Designing a minibinder for the flagellar export chaperone FlgN

The target is the bacterial flagellar export chaperone FlgN: MPETHSETAATIARILADLIAEHETLLQAARAHRAALARADRAAIAEAIRAQADSIERIRDLDTLRRNTFGQTISVLDLAATLPDAPRRRVLELAARLREIIQSVRDEQNIVAIASQSLLAHMEGMLQQVAARLNHAGTYGRLGRVDACSTVVSGIDLTR

The starting binder is: MSKEEIIKELKMAIEALEGLLIVFENLKKILKGLIELKGFFDDDDDDDEIDEEKEKLKKIKEIIKAIKKLIKLYKEELKKA

The two are predicted to dock like this:
Amino acid sequence: MPETHSETAATIARILADLIAEHETLLQAARAHRAALARADRAAIAEAIRAQADSIERIRDLDTLRRNTFGQTISVLDLAATLPDAPRRRVLELAARLREIIQSVRDEQNIVAIASQSLLAHMEGMLQQVAARLNHAGTYGRLGRVDACSTVVSGIDLTR
Amino acid sequence: MSKEEIIKELKMAIEALEGLLIVFENLKKILKGLIELKGFFDDDDDDDEIDEEKEKLKKIKEIIKAIKKLIKLYKEELKKA
């Protein structure tokens, strides 16, 4: 029984430490993403997005391992209550650190989300401008022949 | 703007939109993970906070749909060019 408690505590601490490390990786990738957006560095943006996707998948795997190992609904407080004093304090310290890192990830991801929504709105507007220019170019076609399109052509300038 | 310049702009826009799609897919996965993890931390049982996160998730799903539609529309314009 004492050896079983020691193995259980070590397993808990390892999974929490792995979650912490992977969330730190995600946080760094999110910060790199924000920095790349500020520089308009397309290659760095693509790399940061890929690094985040990779880290998210690893976090998902670790979270599945956590649930399969400890139970679907157990809280960290309840889990720690099964441990002797020293391992319990260590588990709670790791959980508090994980909470802090997750909040930092949330904060950084909100900034990226706002910037990304702004870019999306601009791209929607750009599509409308491109479509208008192509429609007018088609109408503007060589005219020459047609006169039939002249009222539309005279009101529109595709080169602005 | 020449036809080649228009084609280049459309291709760059499609690439940017495909990147944005992954960004919002990533955000969706992060948010789902956070909702599942709240019970583990036993922070509180504030159902209002969980409802707010679910509402954000719904908005992200709508944004993903909008991005997919934009990608389709940009690809259609590329075929016309």

All structures and outcomes here are model predictions, untested by experiment.

The first design introduces L17I and E53M. Under these substitutions, the predicted interface becomes stronger. Binder Ile17, in the first helix, keeps leucine's contact with target Met123. In the second helix, Met53 trades a salt bridge to target Arg106 for packing against that residue. Neither substitution can be credited alone, and both enter the running best.

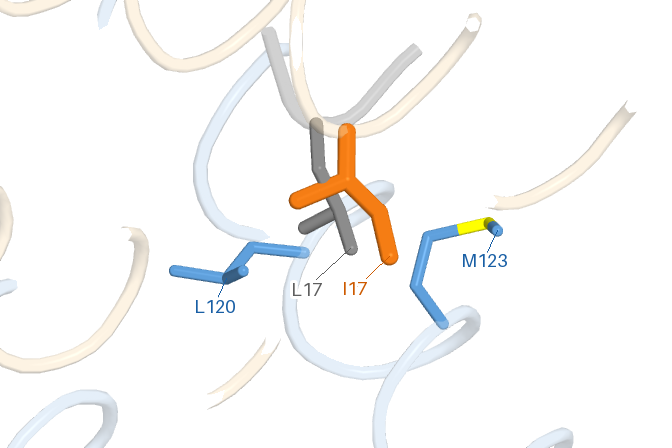
L17I near target Leu120 and Met123, with the old side chain gray, the new one orange and target residues blue. Only one of the repeated predictions is pictured each time, with dashes for its possible hydrogen bonds; the text counts only contacts that most of the models share.

Next come A16F, K38D, E62M and E77Y, which leave predicted affinity about the same. The larger side chains add packing: Phe16 against target Leu119 and Met123, Met62 against Ile156, and Tyr77 against Leu127, Ala131 and Leu143. Asp38 removes a positive charge near target Arg106. The contacts do not explain why this brings no gain, and the running best stands.

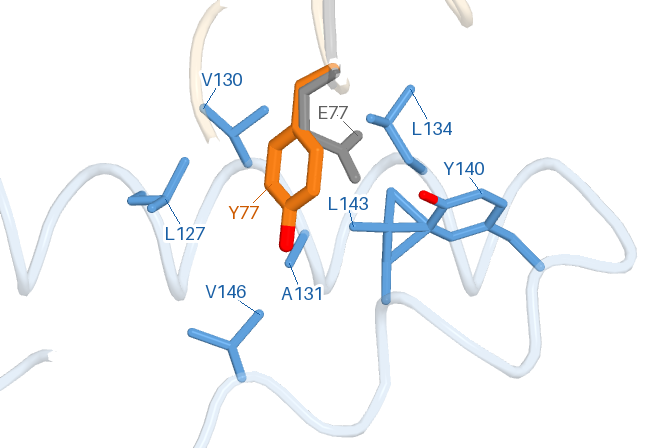
E77Y among target residues including Leu127, Ala131 and Leu143.

The G33Q, F41L variant is predicted to bind about as tightly as the running best. Where glycine only grazed the target, Gln33 hydrogen-bonds to Asp63 and packs against Ile59 and Arg60. Leu41 retains phenylalanine's contacts with target Ala95, Leu98 and Arg99 but loses Ile102. Gains and losses may cancel, and neither substitution is kept.

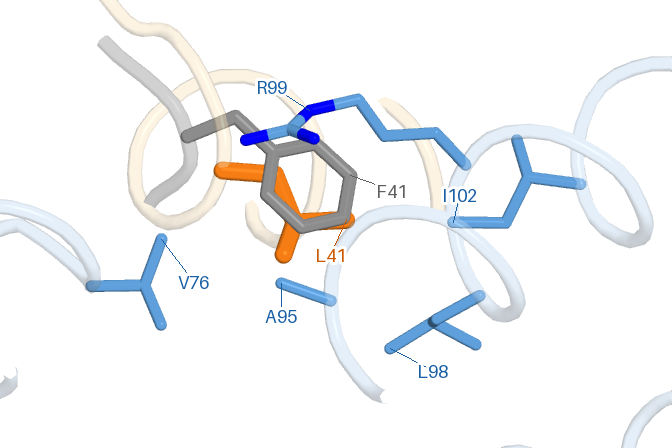
F41L beside target Ala95, Leu98, Arg99 and Ile102.

Once L10F and E77D are in the sequence, predicted affinity is essentially unchanged. Leu10 touched target Val130, and the larger Phe10 also reaches Leu127 and Leu134. Binder position 77 stays at the fringe with either acid. Extra hydrophobic contact again brings no clear benefit, and the pair is dropped.

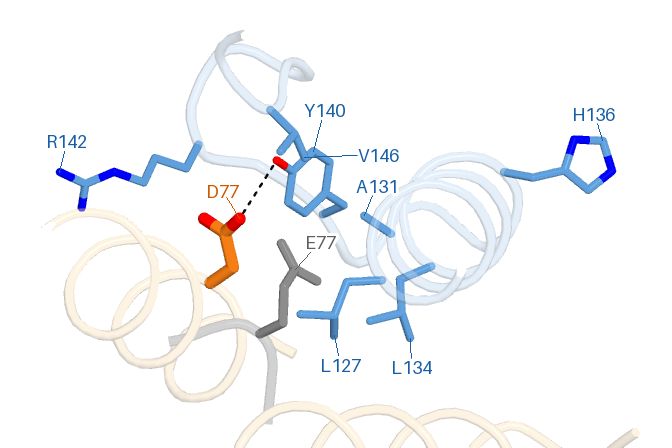
E77D near target Leu127, Ala131, Leu134 and Arg142.

Under L20D, L34V, E36H and K59Q, the modelled interface becomes much weaker. Binder Leu20 lay against target Ser116, Leu119 and Leu120, whereas Asp20 keeps only Leu120. Val34 loses contact with target Arg106, His36 gives up a salt bridge to Arg67, and position 59 still makes no steady contact. A charge on a largely hydrophobic patch is a likely cost, though not an isolated one. The design is discarded.

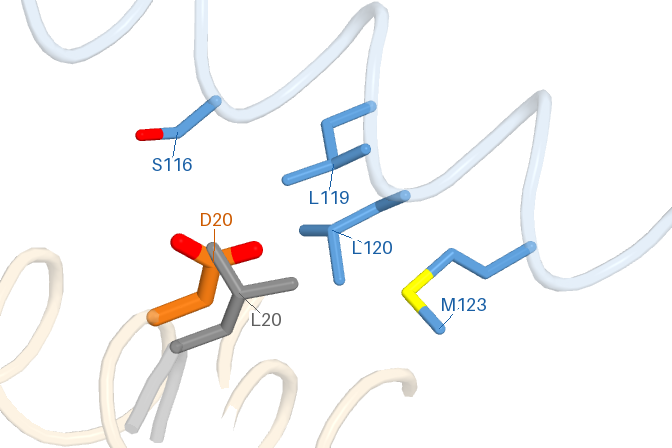
L20D facing target Ser116, Leu119, Leu120 and Met123.

Together, V23M, N26V, F41K and K56S sharply decrease predicted affinity. Met23 adds a contact with target Ser116, but Val26 loses asparagine's hydrogen bond to the backbone of target Ile49 and its packing on Ala53 and Ile56. Lys41 abandons phenylalanine's hydrophobic contacts and sets a positive charge beside target Arg99, while Ser56 lets go of Leu158. The changes at 26 and 41 seem the likeliest causes, and none of the four is kept.

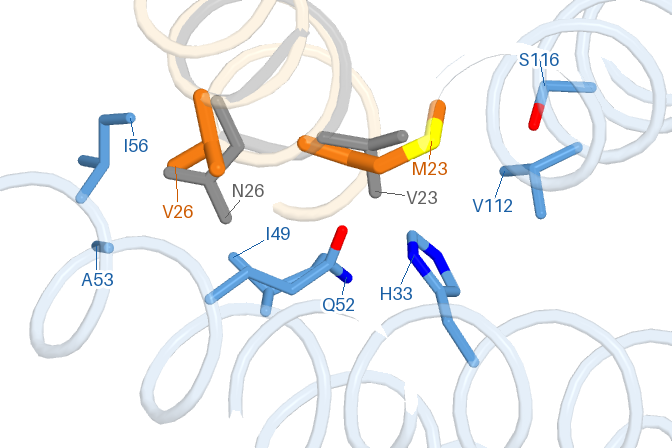
V23M and N26V near target His33, Ile49, Ala53 and Ile56.

With D42Q and E62S, the binder is expected to hold the target about as tightly as before. Gln42, in the loop between the helices, adds a hydrogen bond to the existing contact with target Ser75. Ser62 only brushes target Ile156, replacing a glutamate with no steady partner. Both positions appear tolerant, and the running best stays.

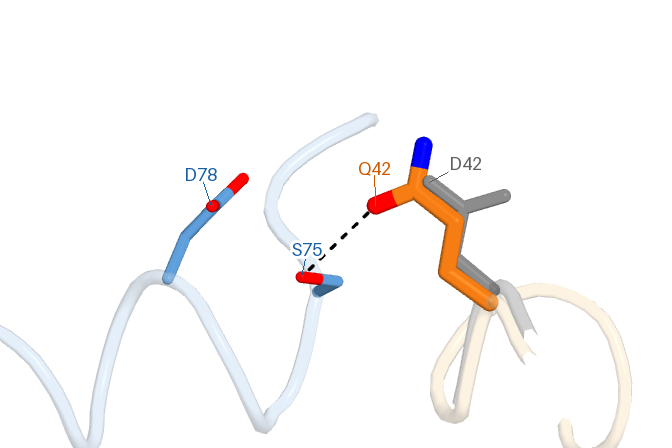
D42Q beside target Ser75 and Asp78.

Once N26F, L34E, E36V and K59Y are present, predicted affinity is far lower. Tyr59 gains a hydrogen bond to target Gln117 and packs against Thr151, Ile156 and Leu158, while Glu34 forms a salt bridge with Arg106. However, Phe26 cannot hydrogen-bond to target Ile49 as asparagine did, and Val36 loses the bridge to Arg67. New contacts apparently fail to offset these losses, and the design is set aside.

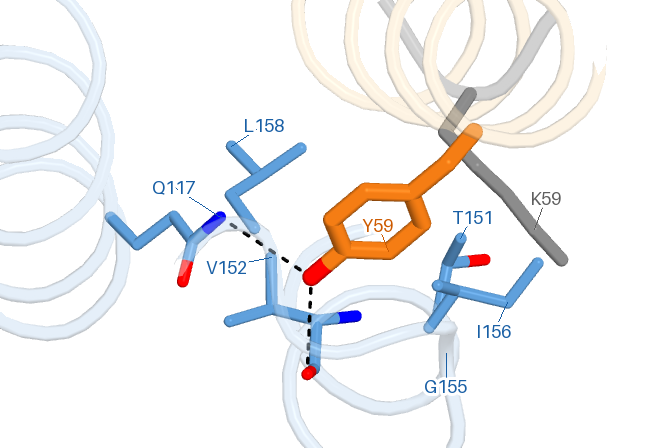
K59Y among target Gln117, Thr151, Ile156 and Leu158.

Under E52L, K56D, L73N and E77D, the computed interface becomes stronger. Binder Lys56 packed against target Leu158, but Asp56 forms salt bridges with both Arg106 and Arg160. Leu52 packs against Arg160, where glutamate had no steady contact. Asn73 moves from target Leu127 to Arg145, and Asp77 touches Tyr140. Since E77D appeared earlier without benefit, the acid between two arginines is a more plausible, though unproven, explanation. All four join the running best.

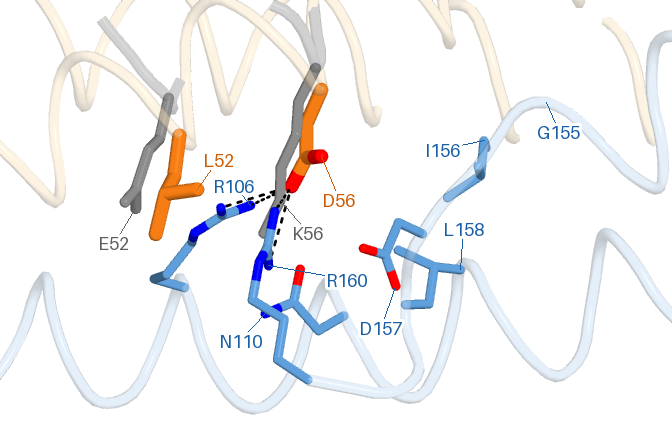
K56D and E52L near target Arg106, Leu158 and Arg160.

The combination L27M, I30F, F40V and L52V decreases predicted affinity. Met27 additionally reaches target Val112, and Phe30 adds His23 and Val105. Binder Phe40, though, lay against target Arg66, Ile74, Ser75, Val76 and Leu79, with a backbone hydrogen bond to Val76. Val40 touches only Val76 and Leu98 and lacks that bond, while Val52 loses Arg160. Shrinking these two side chains probably outweighs the added packing, and the substitutions are dropped.

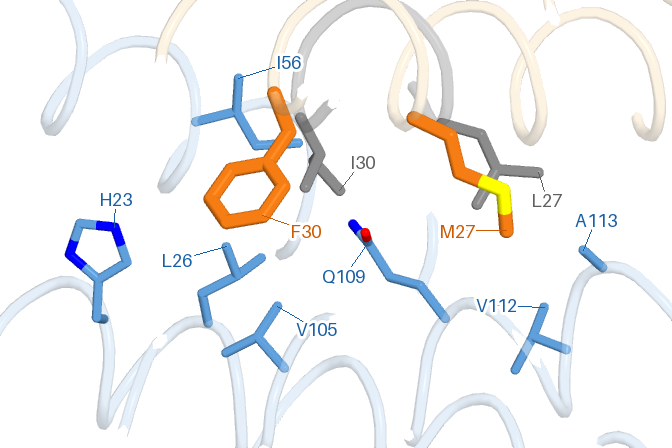
I30F and L27M near target His23, Leu26, Val105, Gln109 and Val112.

The N26H, F41P, L52Q, L70V variant is predicted to bind far less tightly than the running best. Its placement on the target is too uncertain for new contacts to be read. It replaces the binder's hydrogen-bonding Asn26 and three packing residues, and proline may also distort the end of the first helix. The cause remains unresolved, and nothing is carried forward.

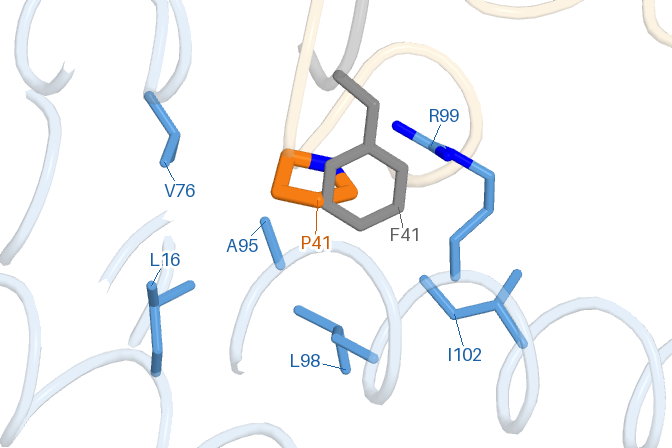
F41P with target residues including Ala95, Leu98, Arg99 and Ile102.

Once D46N, L70A, Y74F and L78F are introduced, expected affinity is lower. Neutral Asn46 loses a salt bridge to target Arg99, and Ala70 is too short to retain leucine's packing on Glu124 and Leu127. Phe74 keeps target Leu127 but exchanges Ala131 for Leu143, while position 78 remains out of contact. The lost charge and bulk may both matter, and the running best is unchanged.

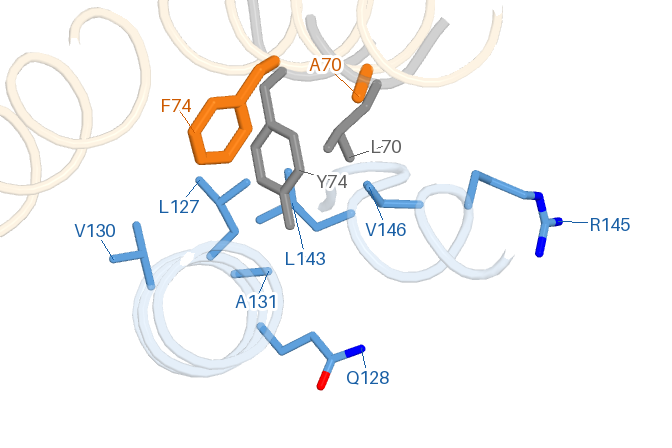
Y74F and L70A near target Leu127, Ala131, Leu143 and Val146.

Under F24N, K38V, D56L and Y74L, the predicted interface becomes much weaker, and the binder shifts position. Asn24 trades aromatic packing on target Ser116 and Gln117 for a hydrogen bond to Ser116. Leu56 forfeits both arginine salt bridges, Leu74 moves from target Leu127 and Ala131 to Leu134, and Val38 loses what were only glancing contacts. Several anchors seem to loosen at once, and the design is discarded.

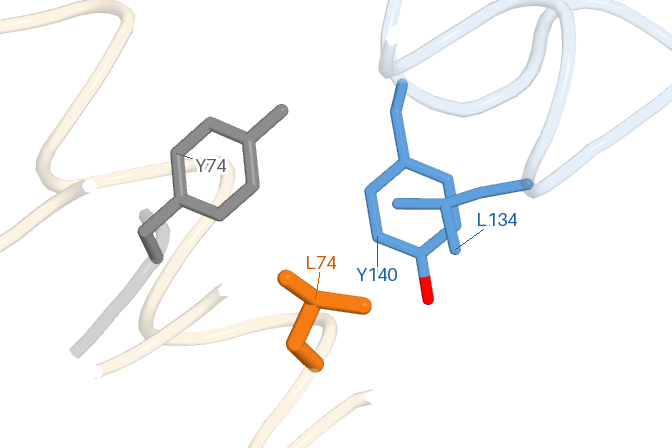
Y74L near target Leu134 and Tyr140, with the old binder laid onto the new pose.

The substitutions E9R, L10M, D56E and D77E barely alter predicted affinity. Arg9 loses a salt bridge to target Arg133 but still touches Val130, and Met10 adds Ala131 to leucine's contacts. Glu56 keeps the bridge to target Arg106, though not to Arg160, and Glu77 leaves Tyr140. This suggests that either acid can serve at binder position 56. The running best is retained.

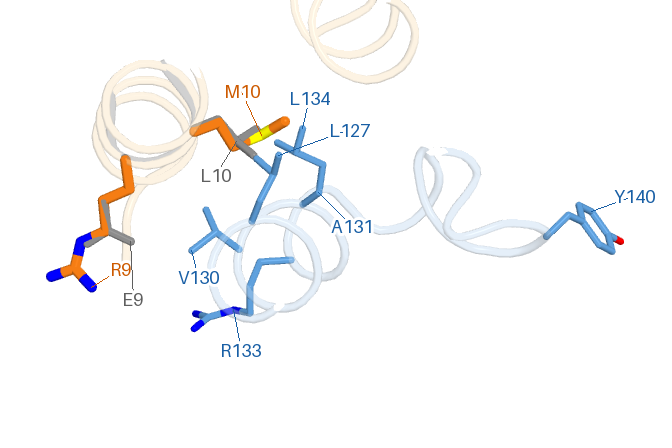
L10M and E9R near target Leu127, Val130, Ala131 and Arg133.

With A13L, L20K, L31I and L70D, the binder is predicted to bind far less tightly, and in a shifted position. Lys20 keeps target Leu120 but leaves Ser116 and Leu119 for Gln117, and Asp70 loses the packing on Glu124 and Leu127. Leu13 moves from target Leu127 to Met123 and Glu124, while position 31 remains marginal. Charges at two hydrophobic packing sites probably contribute, and the substitutions are not kept.

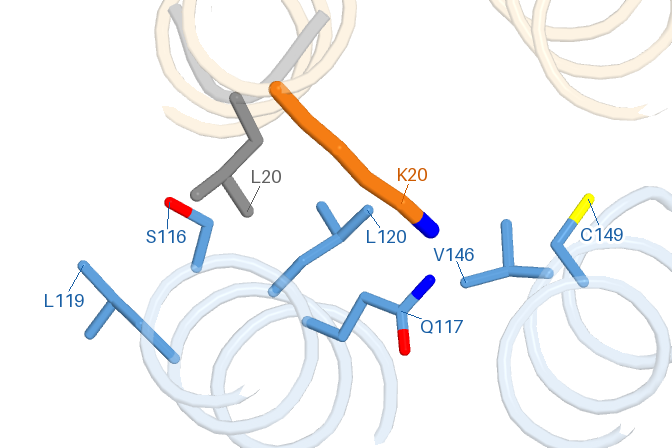
L20K beside target Ser116, Gln117, Leu119 and Leu120.

The best design overall carries L17I, E52L, E53M, K56D, L73N and E77D. It is confidently modelled and predicted to bind more tightly than the starting binder.

Its sequence is: MSKEEIIKELKMAIEAIEGLLIVFENLKKILKGLIELKGFFDDDDDDDEIDLMKEDLKKIKEIIKAIKKLIKNYKEDLKKA

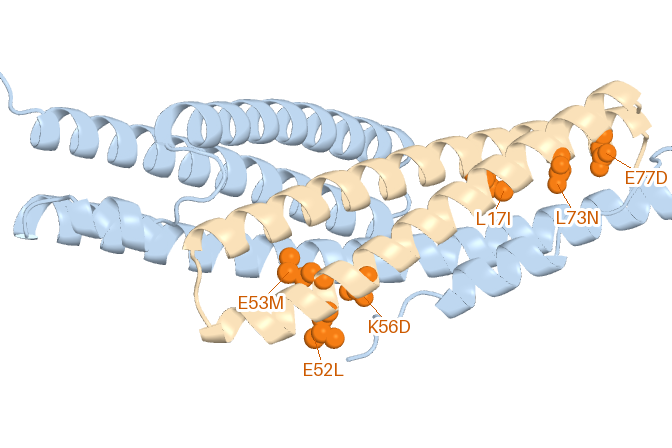
The final complex, with the target pale blue, the binder pale orange and side chains that differ from the start as orange spheres.

The predictions favor hydrophobic side chains along the target stretch from Ser116 to Val130, supplied by binder Leu10, Ile17, Leu20, Phe24, Leu70 and Tyr74. They also favor Asn26 for its hydrogen bond to the backbone of target Ile49, Phe40 against Val76, and phenylalanine or leucine at binder position 41 against Ala95 and Leu98. Acids suit binder position 56 near target Arg106 and Arg160, position 46 near Arg99, and perhaps position 36 near Arg67. Because substitutions came in groups, each of these assignments is an inference.

The predictions disfavor charges at binder positions 20 and 70, lysine or proline at 41, smaller side chains at 40 and 70, and replacement of Asn26 or Leu34. Binder positions 42, 62 and 77 accept some variety, but added contacts there do not by themselves promise higher predicted affinity.